# Tuning a nanobody against a bacterial anti-sigma factor antagonist

The target is a bacterial anti-sigma factor antagonist, and the binder is a 113-residue nanobody. Every structure and outcome here is computed, and none has been confirmed by experiment.

Target sequence: MTVDIAARGPATVAALSGEVDLECSPAVRRALLDALRDGRPVIVDLSLVSYIDSSGIASLVEAYQAARKQGTALMLAAVSPAALRVMQLARLDRVFNIRPTVDDALAVLAQ

Starting nanobody: EVQLVESGGGVVQPGGSLRLSCVASRIDSIIKLAAWYRQTPGNQRDWLATINLAGNANYADSVKGRFTVSRDNAKNTVYLQMNSLRPEDTALYYCRDLIRLYWGQGTLVTVSS

Backbone model:
Amino acid sequence: MTVDIAARGPATVAALSGEVDLECSPAVRRALLDALRDGRPVIVDLSLVSYIDSSGIASLVEAYQAARKQGTALMLAAVSPAALRVMQLARLDRVFNIRPTVDDALAVLAQ
Amino acid sequence: EVQLVESGGGVVQPGGSLRLSCVASRIDSIIKLAAWYRQTPGNQRDWLATINLAGNANYADSVKGRFTVSRDNAKNTVYLQMNSLRPEDTALYYCRDLIRLYWGQGTLVTVSS
């Protein structure tokens, strides 16, 4: 599991890869919280996430809550069918702003 | 219905300064995530700066060091201080609420001798 952080215009893109589980969730949480401190909207790219469990989802929820508290936006992009099912079971699919791709999420900020 | 209103545009000589303001016309809630953009004829709007509710700001490389975004939450107002202006800064400047996705109408800045 890796996290790649890069600035893209008005946003920070945080690309997650691999399995987001209990072992990796503290690193994901720290990376997302640090990205939010810049004050740019954060787009979490989930396109390469093969597995996510409740601890991984909790890390995303913490980041979302931190974004709301700071007055910063957080969006999810390219949520896999497997990740979406986990979110739906927890009734979190409607909590997050989910876009089909990173480019779609970036377009929200430009349009 | 919320409107964002920019003001402070005008004509200034190269090297000069201007301060733009952006205020929400109906304020039950504060502008949480604000951004400034500019647009020249025939081009898309270019992002310049973003400021969140906590006051954390980020800038495009083209304006870093010359422009400063700030906010006064008591007035629900966001500012763009533009220093060391150049002719290429001539544009229509927009503020935007990035949470509600509202645009202002724009204020024109002209930098010329």

The site brings together the target's Gly9–Pro10 loop, two helix ends running into loops (Leu36–Pro41 and Gln70–Ala73), and the C-terminal stretch Val108–Gln111. Numbering is sequential along each chain, with no antibody scheme. Substitutions are always in the nanobody, and the starting design is the current lead until a candidate beats it.

## L53G

L53G versus the current lead is a predicted tie, so the lead stays. In CDR2, Leu53 only grazes the target's Gln70 and Gly71, whereas Gly53 hydrogen-bonds to both, backbone to backbone. Losing the side chain may let the main chains approach, but that alone brings no clear gain.

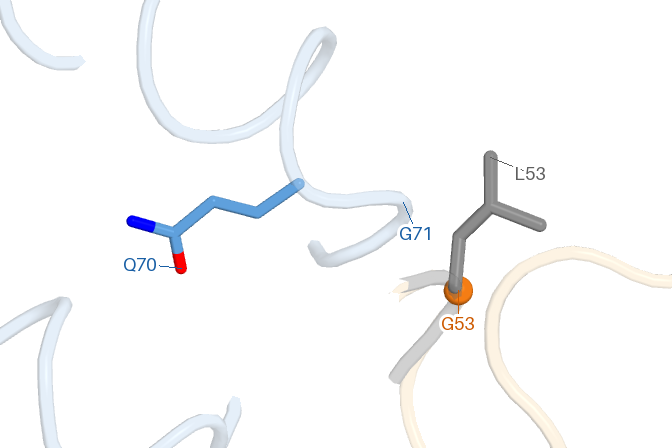
L53G beside the target's Gln70 and Gly71, with the old side chain in gray, the new one in orange and target residues in blue. The close-ups each come from a single predicted structure, whose polar contacts are dashed; some don't hold up in repeat predictions, and the text doesn't count them.

## R96L

For R96L, we'd expect far weaker binding than the current lead's. Arg96, in CDR3, hydrogen-bonds to the backbone of the target's Val108, Leu109 and Gln111, and lies against Gln111. With leucine, no reliable complex is predicted. Helix ends expose carbonyl oxygens that suit arginine's positive charge and hydrogen-bond donors, and leucine's side chain offers neither.

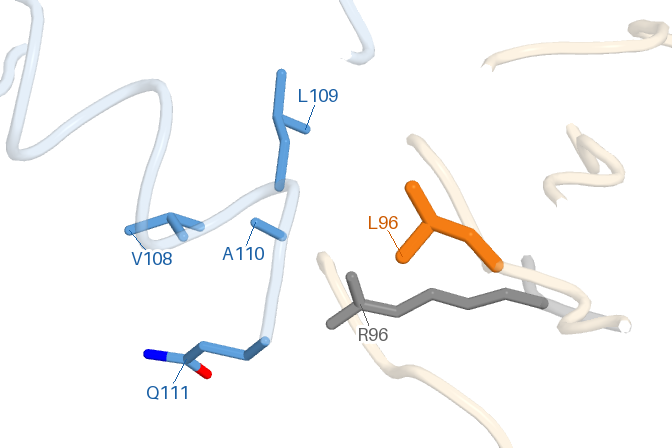
R96L with target residues Val108 to Gln111.

## A54H, A57K and N58Y

For A54H, A57K and N58Y together, the model expects binding to fall sharply, and it cannot place the nanobody with confidence. In the lead's CDR2, Ala54 brushes the target's Gln70 and Ala57 has no consistent contact. Asn58 hydrogen-bonds to the target's Arg40 and Asp38 backbone, so it has most to lose, though this candidate cannot separate the effects.

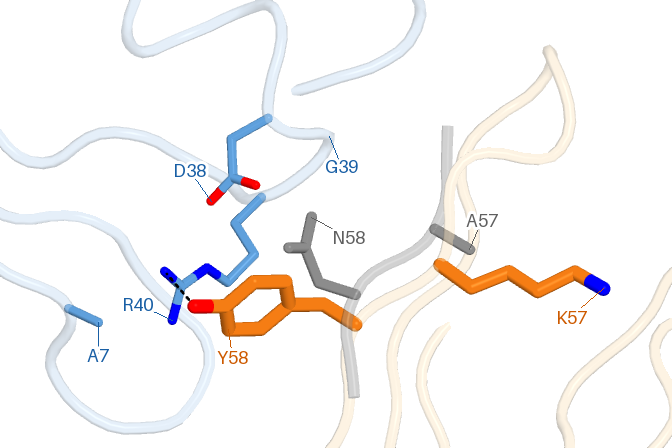
N58Y and A57K with the target's Ala7, Asp38, Gly39 and Arg40.

## A54E

According to the prediction, A54E makes the binder about as good at holding the target as before. The longer glutamate rests against the target's Gln70, which alanine scarcely reaches. That extra contact apparently adds little, and the lead is unchanged.

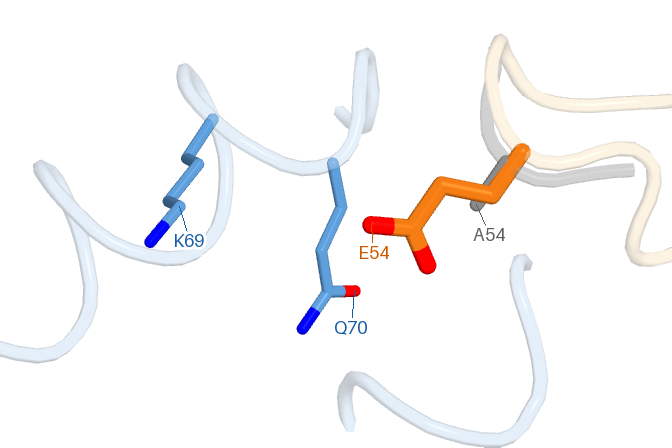
A54E near the target's Lys69 and Gln70.

## K32Y, L53T and N58S

With K32Y, L53T and N58S, predicted target engagement is comparable to the current lead's, which stays. In CDR1, Tyr32 makes less contact with the target's Gly71 than lysine does, and Thr53 is as peripheral as leucine. Ser58, small and polar, still hydrogen-bonds to the target's Asp38 and Arg40. Framework Trp47 gains contact with Arg40, while the binder's Asn52 loses contact with the target's Gly39, so gains and losses may cancel.

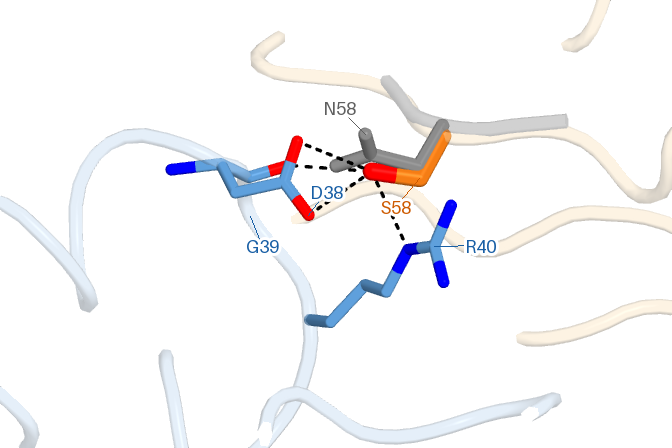
N58S with the target's Asp38, Gly39 and Arg40.

## K32H, N58S and R96Y

Were the binder to take on K32H, N58S and R96Y, the predicted result would be a loss of binding strength. His32 only skims the target's Gly71, and Ser58 retains bonds to Asp38 and Arg40. Tyr96 bonds to the target's Val108 backbone and leans on Leu109, but lacks arginine's bonds to Leu109 and Gln111. That is the likeliest cost, even though framework Tyr37 picks up the target's Ala110.

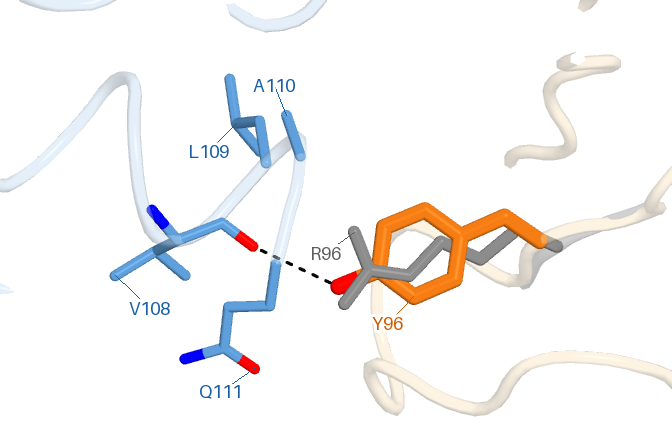
R96Y with target residues Val108 to Gln111.

## L33Y, N52T, R96N and L98I

L33Y, N52T, R96N and L98I versus the current lead: a large predicted advantage to the lead. No dependable binding arrangement emerges. The set disturbs Leu33, which sits on the target's Pro41 and Thr72, and Asn52, which bonds to Thr72, as well as the lightly engaged Leu98. Shortening Arg96 to neutral asparagine could be enough to explain it, but nothing is isolated.

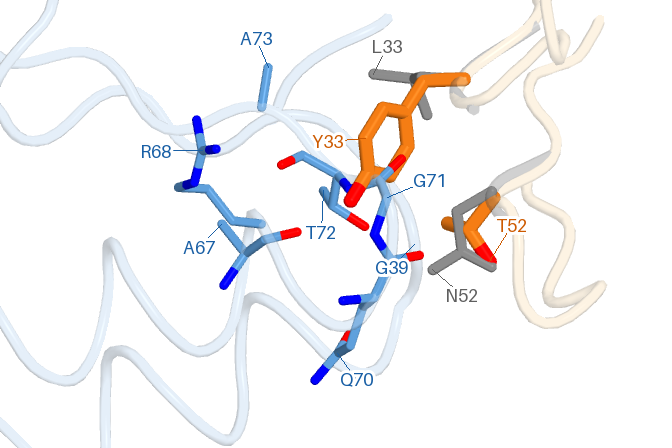
L33Y and N52T, superimposed on the lead's pose, near the target's Gly39 and Gln70 to Ala73.

## N58Y

For N58Y alone, we'd expect much weaker binding than the current lead's. Tyr58 lies against the target's Arg40 but loses asparagine's hydrogen bonds to Asp38 and Arg40. The binder's Asn52 also leaves the target's Gly39, while Ile99 gains contact with Thr72. The ring is probably too bulky here, and it could account for the earlier result with A54H and A57K.

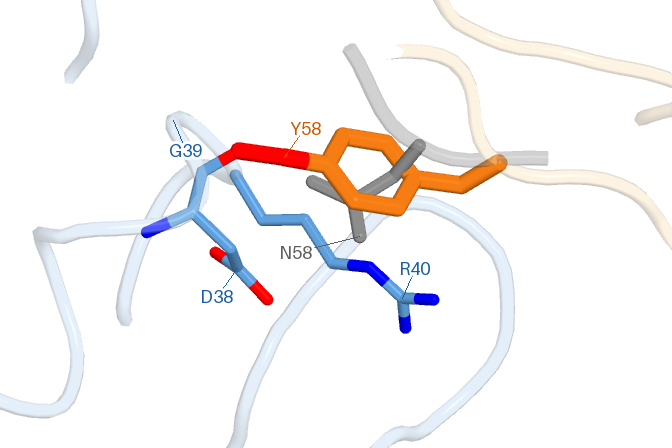
N58Y with the target's Asp38, Gly39 and Arg40.

## L98I

For L98I, the model expects binding to fall. Both isomers make only glancing contact from CDR3 with the target's Pro41 and Leu109, so the contacts don't explain it. Isoleucine's branching next to the backbone might suit the loop less well.

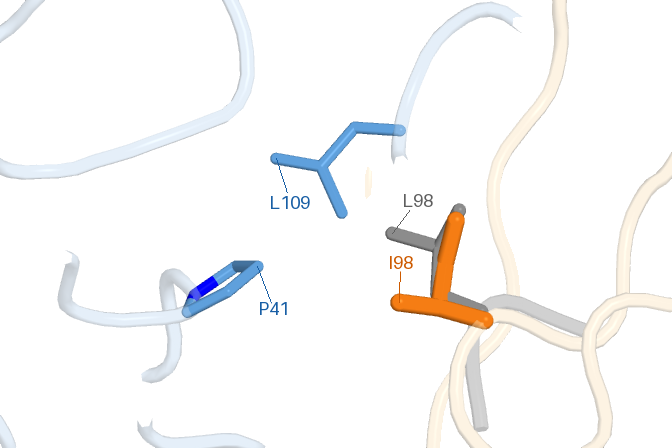
L98I near the target's Pro41 and Leu109.

## N52K, L53Y, N56D and R96Y

According to the prediction, N52K, L53Y, N56D and R96Y make the binder far worse at holding the target, leaving its placement uncertain. Long lysine replaces Asn52 beside the target's Gly39 and Thr72, and position 53 gains a ring. Position 56, which brushes the target's Arg37 to Gly39, turns negative near Asp38. An earlier candidate still docks with Tyr96, so the CDR2 substitutions probably contribute.

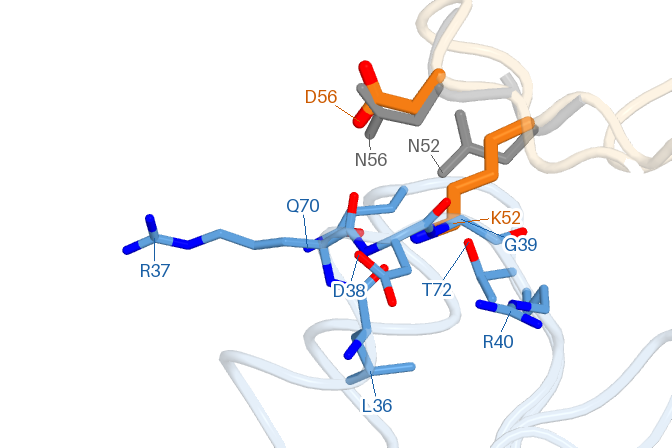
N52K and N56D, superimposed on the lead's pose, near the target's Leu36 to Arg40, Gln70 and Thr72.

## L53G, A54E and N56R

With L53G, A54E and N56R, predicted target engagement improves, and this candidate becomes the current lead. Gly53 pairs with the backbone of the target's Gln70 and Gly71. Glu54 rests on Gln70 and bonds to it through the backbone too. Arg56 reaches further than asparagine, bonding to the target's Arg37 backbone and lying along Asp38 and Gly39, another helix end that should welcome a positive charge. L53G and A54E each tie alone, so the gain may come from Arg56 or from the combination.

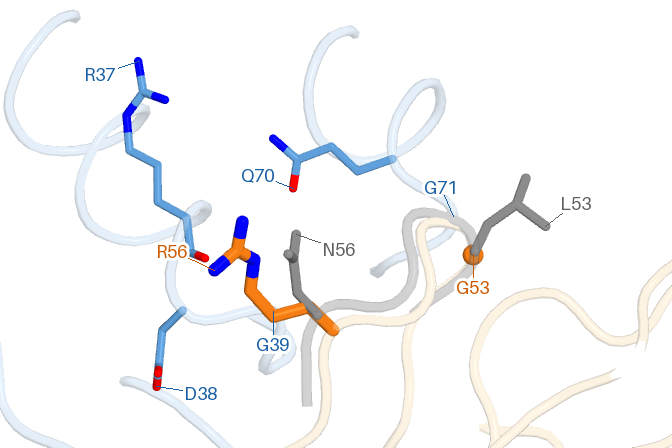
N56R and L53G with the target's Arg37 to Gly39, Gln70 and Gly71.

## N58G

Were the binder to take on N58G, the predicted result would be an improvement in binding, so it joins the lead. Gly58 gives up asparagine's hydrogen bonds and only grazes the target's Asp38 and Arg40. The binder's Arg56 also loses its packing against Asp38 and Gly39, while Tyr37 gains the target's Ala110. These contacts don't explain the gain. With serine tolerated in combination and tyrosine costly, size may matter more here than hydrogen bonding.

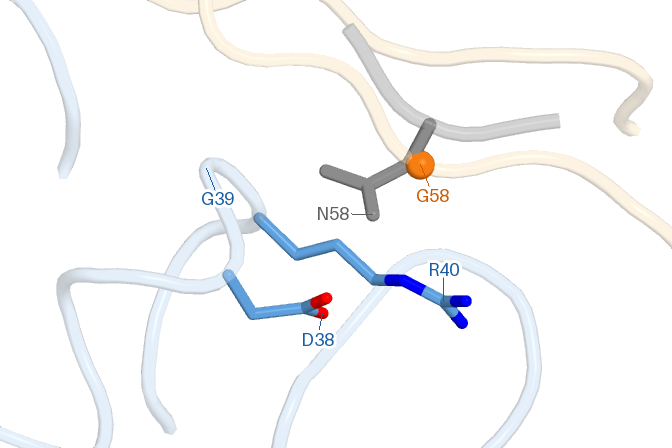
N58G with the target's Asp38, Gly39 and Arg40.

## G53K, E54L, R56E and L98M

G53K, E54L, R56E and L98M versus the current lead: predicted advantage to the lead. Lys53 keeps the backbone bond to the target's Gln70 but not Gly71, and Leu54 touches Gln70 without bonding. Glu56 loses the bond to the target's Arg37 backbone, as expected for a side chain that cannot donate to a carbonyl. Met98 settles against the target's Leu109, but the binder's Lys32 and Tyr37 lose Gly71 and Ala110, respectively. The loosened CDR2 seems the likeliest cause.

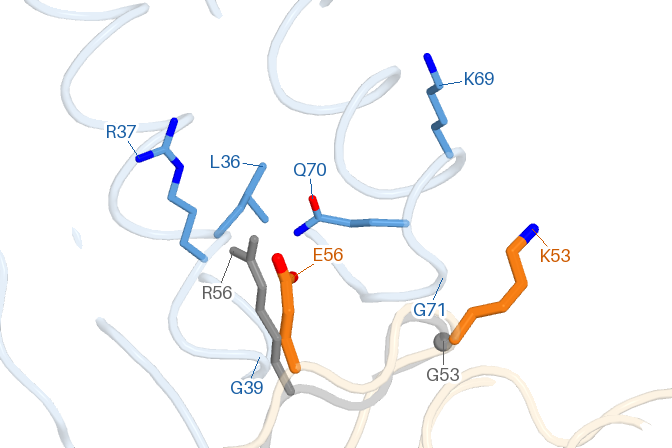
G53K and R56E near the target's Leu36, Arg37, Gly39 and Lys69 to Gly71.

## S29Y, N52D, L98Y and R100N

For S29Y, N52D, L98Y and R100N, we'd expect stronger binding than the current lead's, and all are carried forward. Positions 29 and 100 make no lasting target contact before or after, and Asp52 sits on the target's Gly39 as asparagine does. Where Leu98 just brushes the target's Leu109, Tyr98 spans Pro10, Pro41 and Leu109. An aromatic ring suits that nonpolar patch, making it a plausible but unisolated contributor. The binder's Leu33 also gains the target's Ala73, and Arg56 bonds to Gln70.

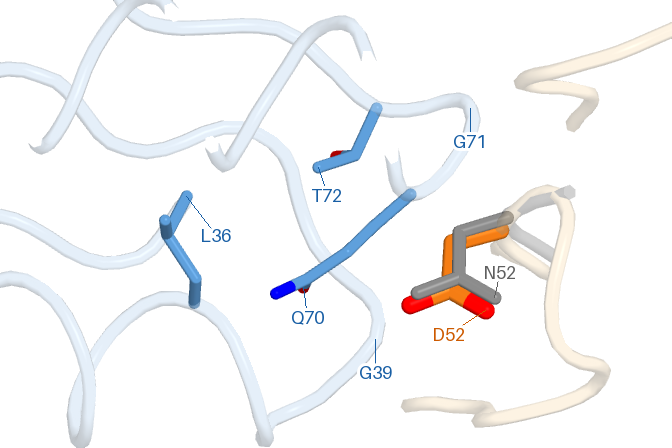
N52D near the target's Leu36, Gly39 and Gln70 to Thr72.

## K32P, D52R and G58N

For K32P, D52R and G58N, the model expects binding to fall steeply. Arg52 adds bonds to the target's Gln70 and Leu36 backbone, and Asn58 restores those to Asp38 and Arg40. However, Pro32 hardly meets the target's Gly71, Gly53 loses its backbone pairing, and Leu33 leaves Ala73. Bulky arginine or rigid proline may displace the loops, and the candidate also reverses the favorable N58G.

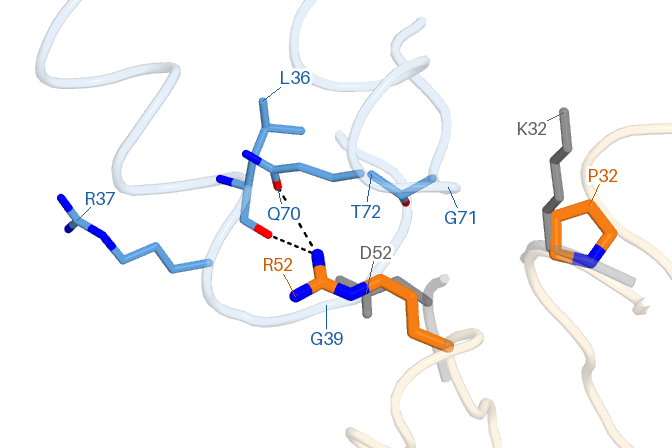
D52R and K32P near the target's Leu36, Arg37, Gly39 and Gln70 to Thr72.

## I51F

According to the prediction, I51F makes the binder much worse at holding the target, with no trustworthy pose. Ile51 has only marginal contact with the target's Gly39, so lost contacts explain little. This position usually faces into the nanobody, where a larger ring could distort CDR2.

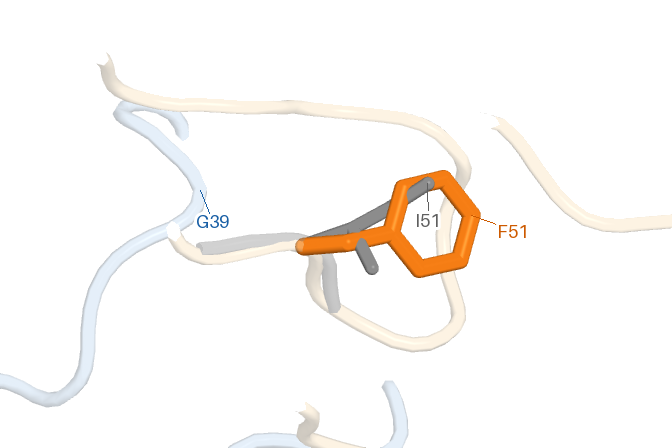
I51F, superimposed on the lead's pose, near the target's Gly39.

## What this target wants from a binder

The best design carries S29Y, N52D, L53G, A54E, N56R, N58G, L98Y and R100N. It is predicted to bind far better than the start, with a confidently modelled interface.

Final nanobody: EVQLVESGGGVVQPGGSLRLSCVASRIDYIIKLAAWYRQTPGNQRDWLATIDGEGRAGYADSVKGRFTVSRDNAKNTVYLQMNSLRPEDTALYYCRDYINLYWGQGTLVTVSS

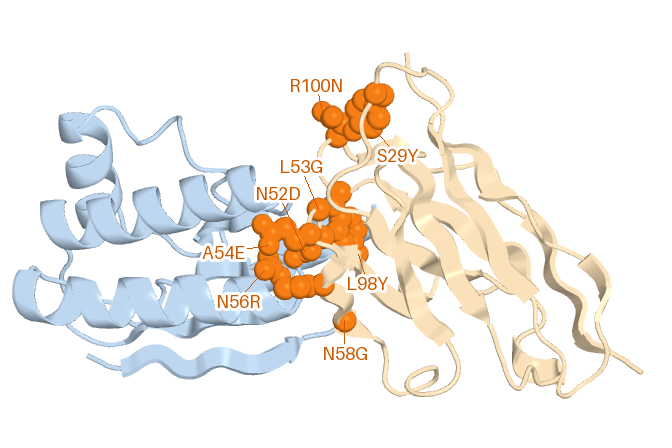
The final complex, with the target in pale blue, the binder in pale orange and side chains that differ from the start as orange spheres.

The predictions favor arginine at binder position 96, bonding to the target's C-terminal backbone, flanked by Tyr37, Leu101 and Trp103. Nonpolar contact comes from Leu33 on the target's Pro41, Thr72 and Ala73, Trp47 on Gly9 and Pro10, and Tyr98 across Pro10, Pro41 and Leu109.

In CDR2, they favor a compact residue at 52 and glycine at 58. Gly53, Glu54 and Arg56 are supported as a set, pairing with the backbone of the target's Gln70 and Gly71 and reaching Arg37.

They disfavor replacing Arg96, aromatic bulk at 51 or 58, and isoleucine at 98. Long basic residues at 52 and acidic ones at 56 also look unfavorable, though they appear only in combinations. Throughout, extra hydrogen bonds alone are a poor guide to predicted binding.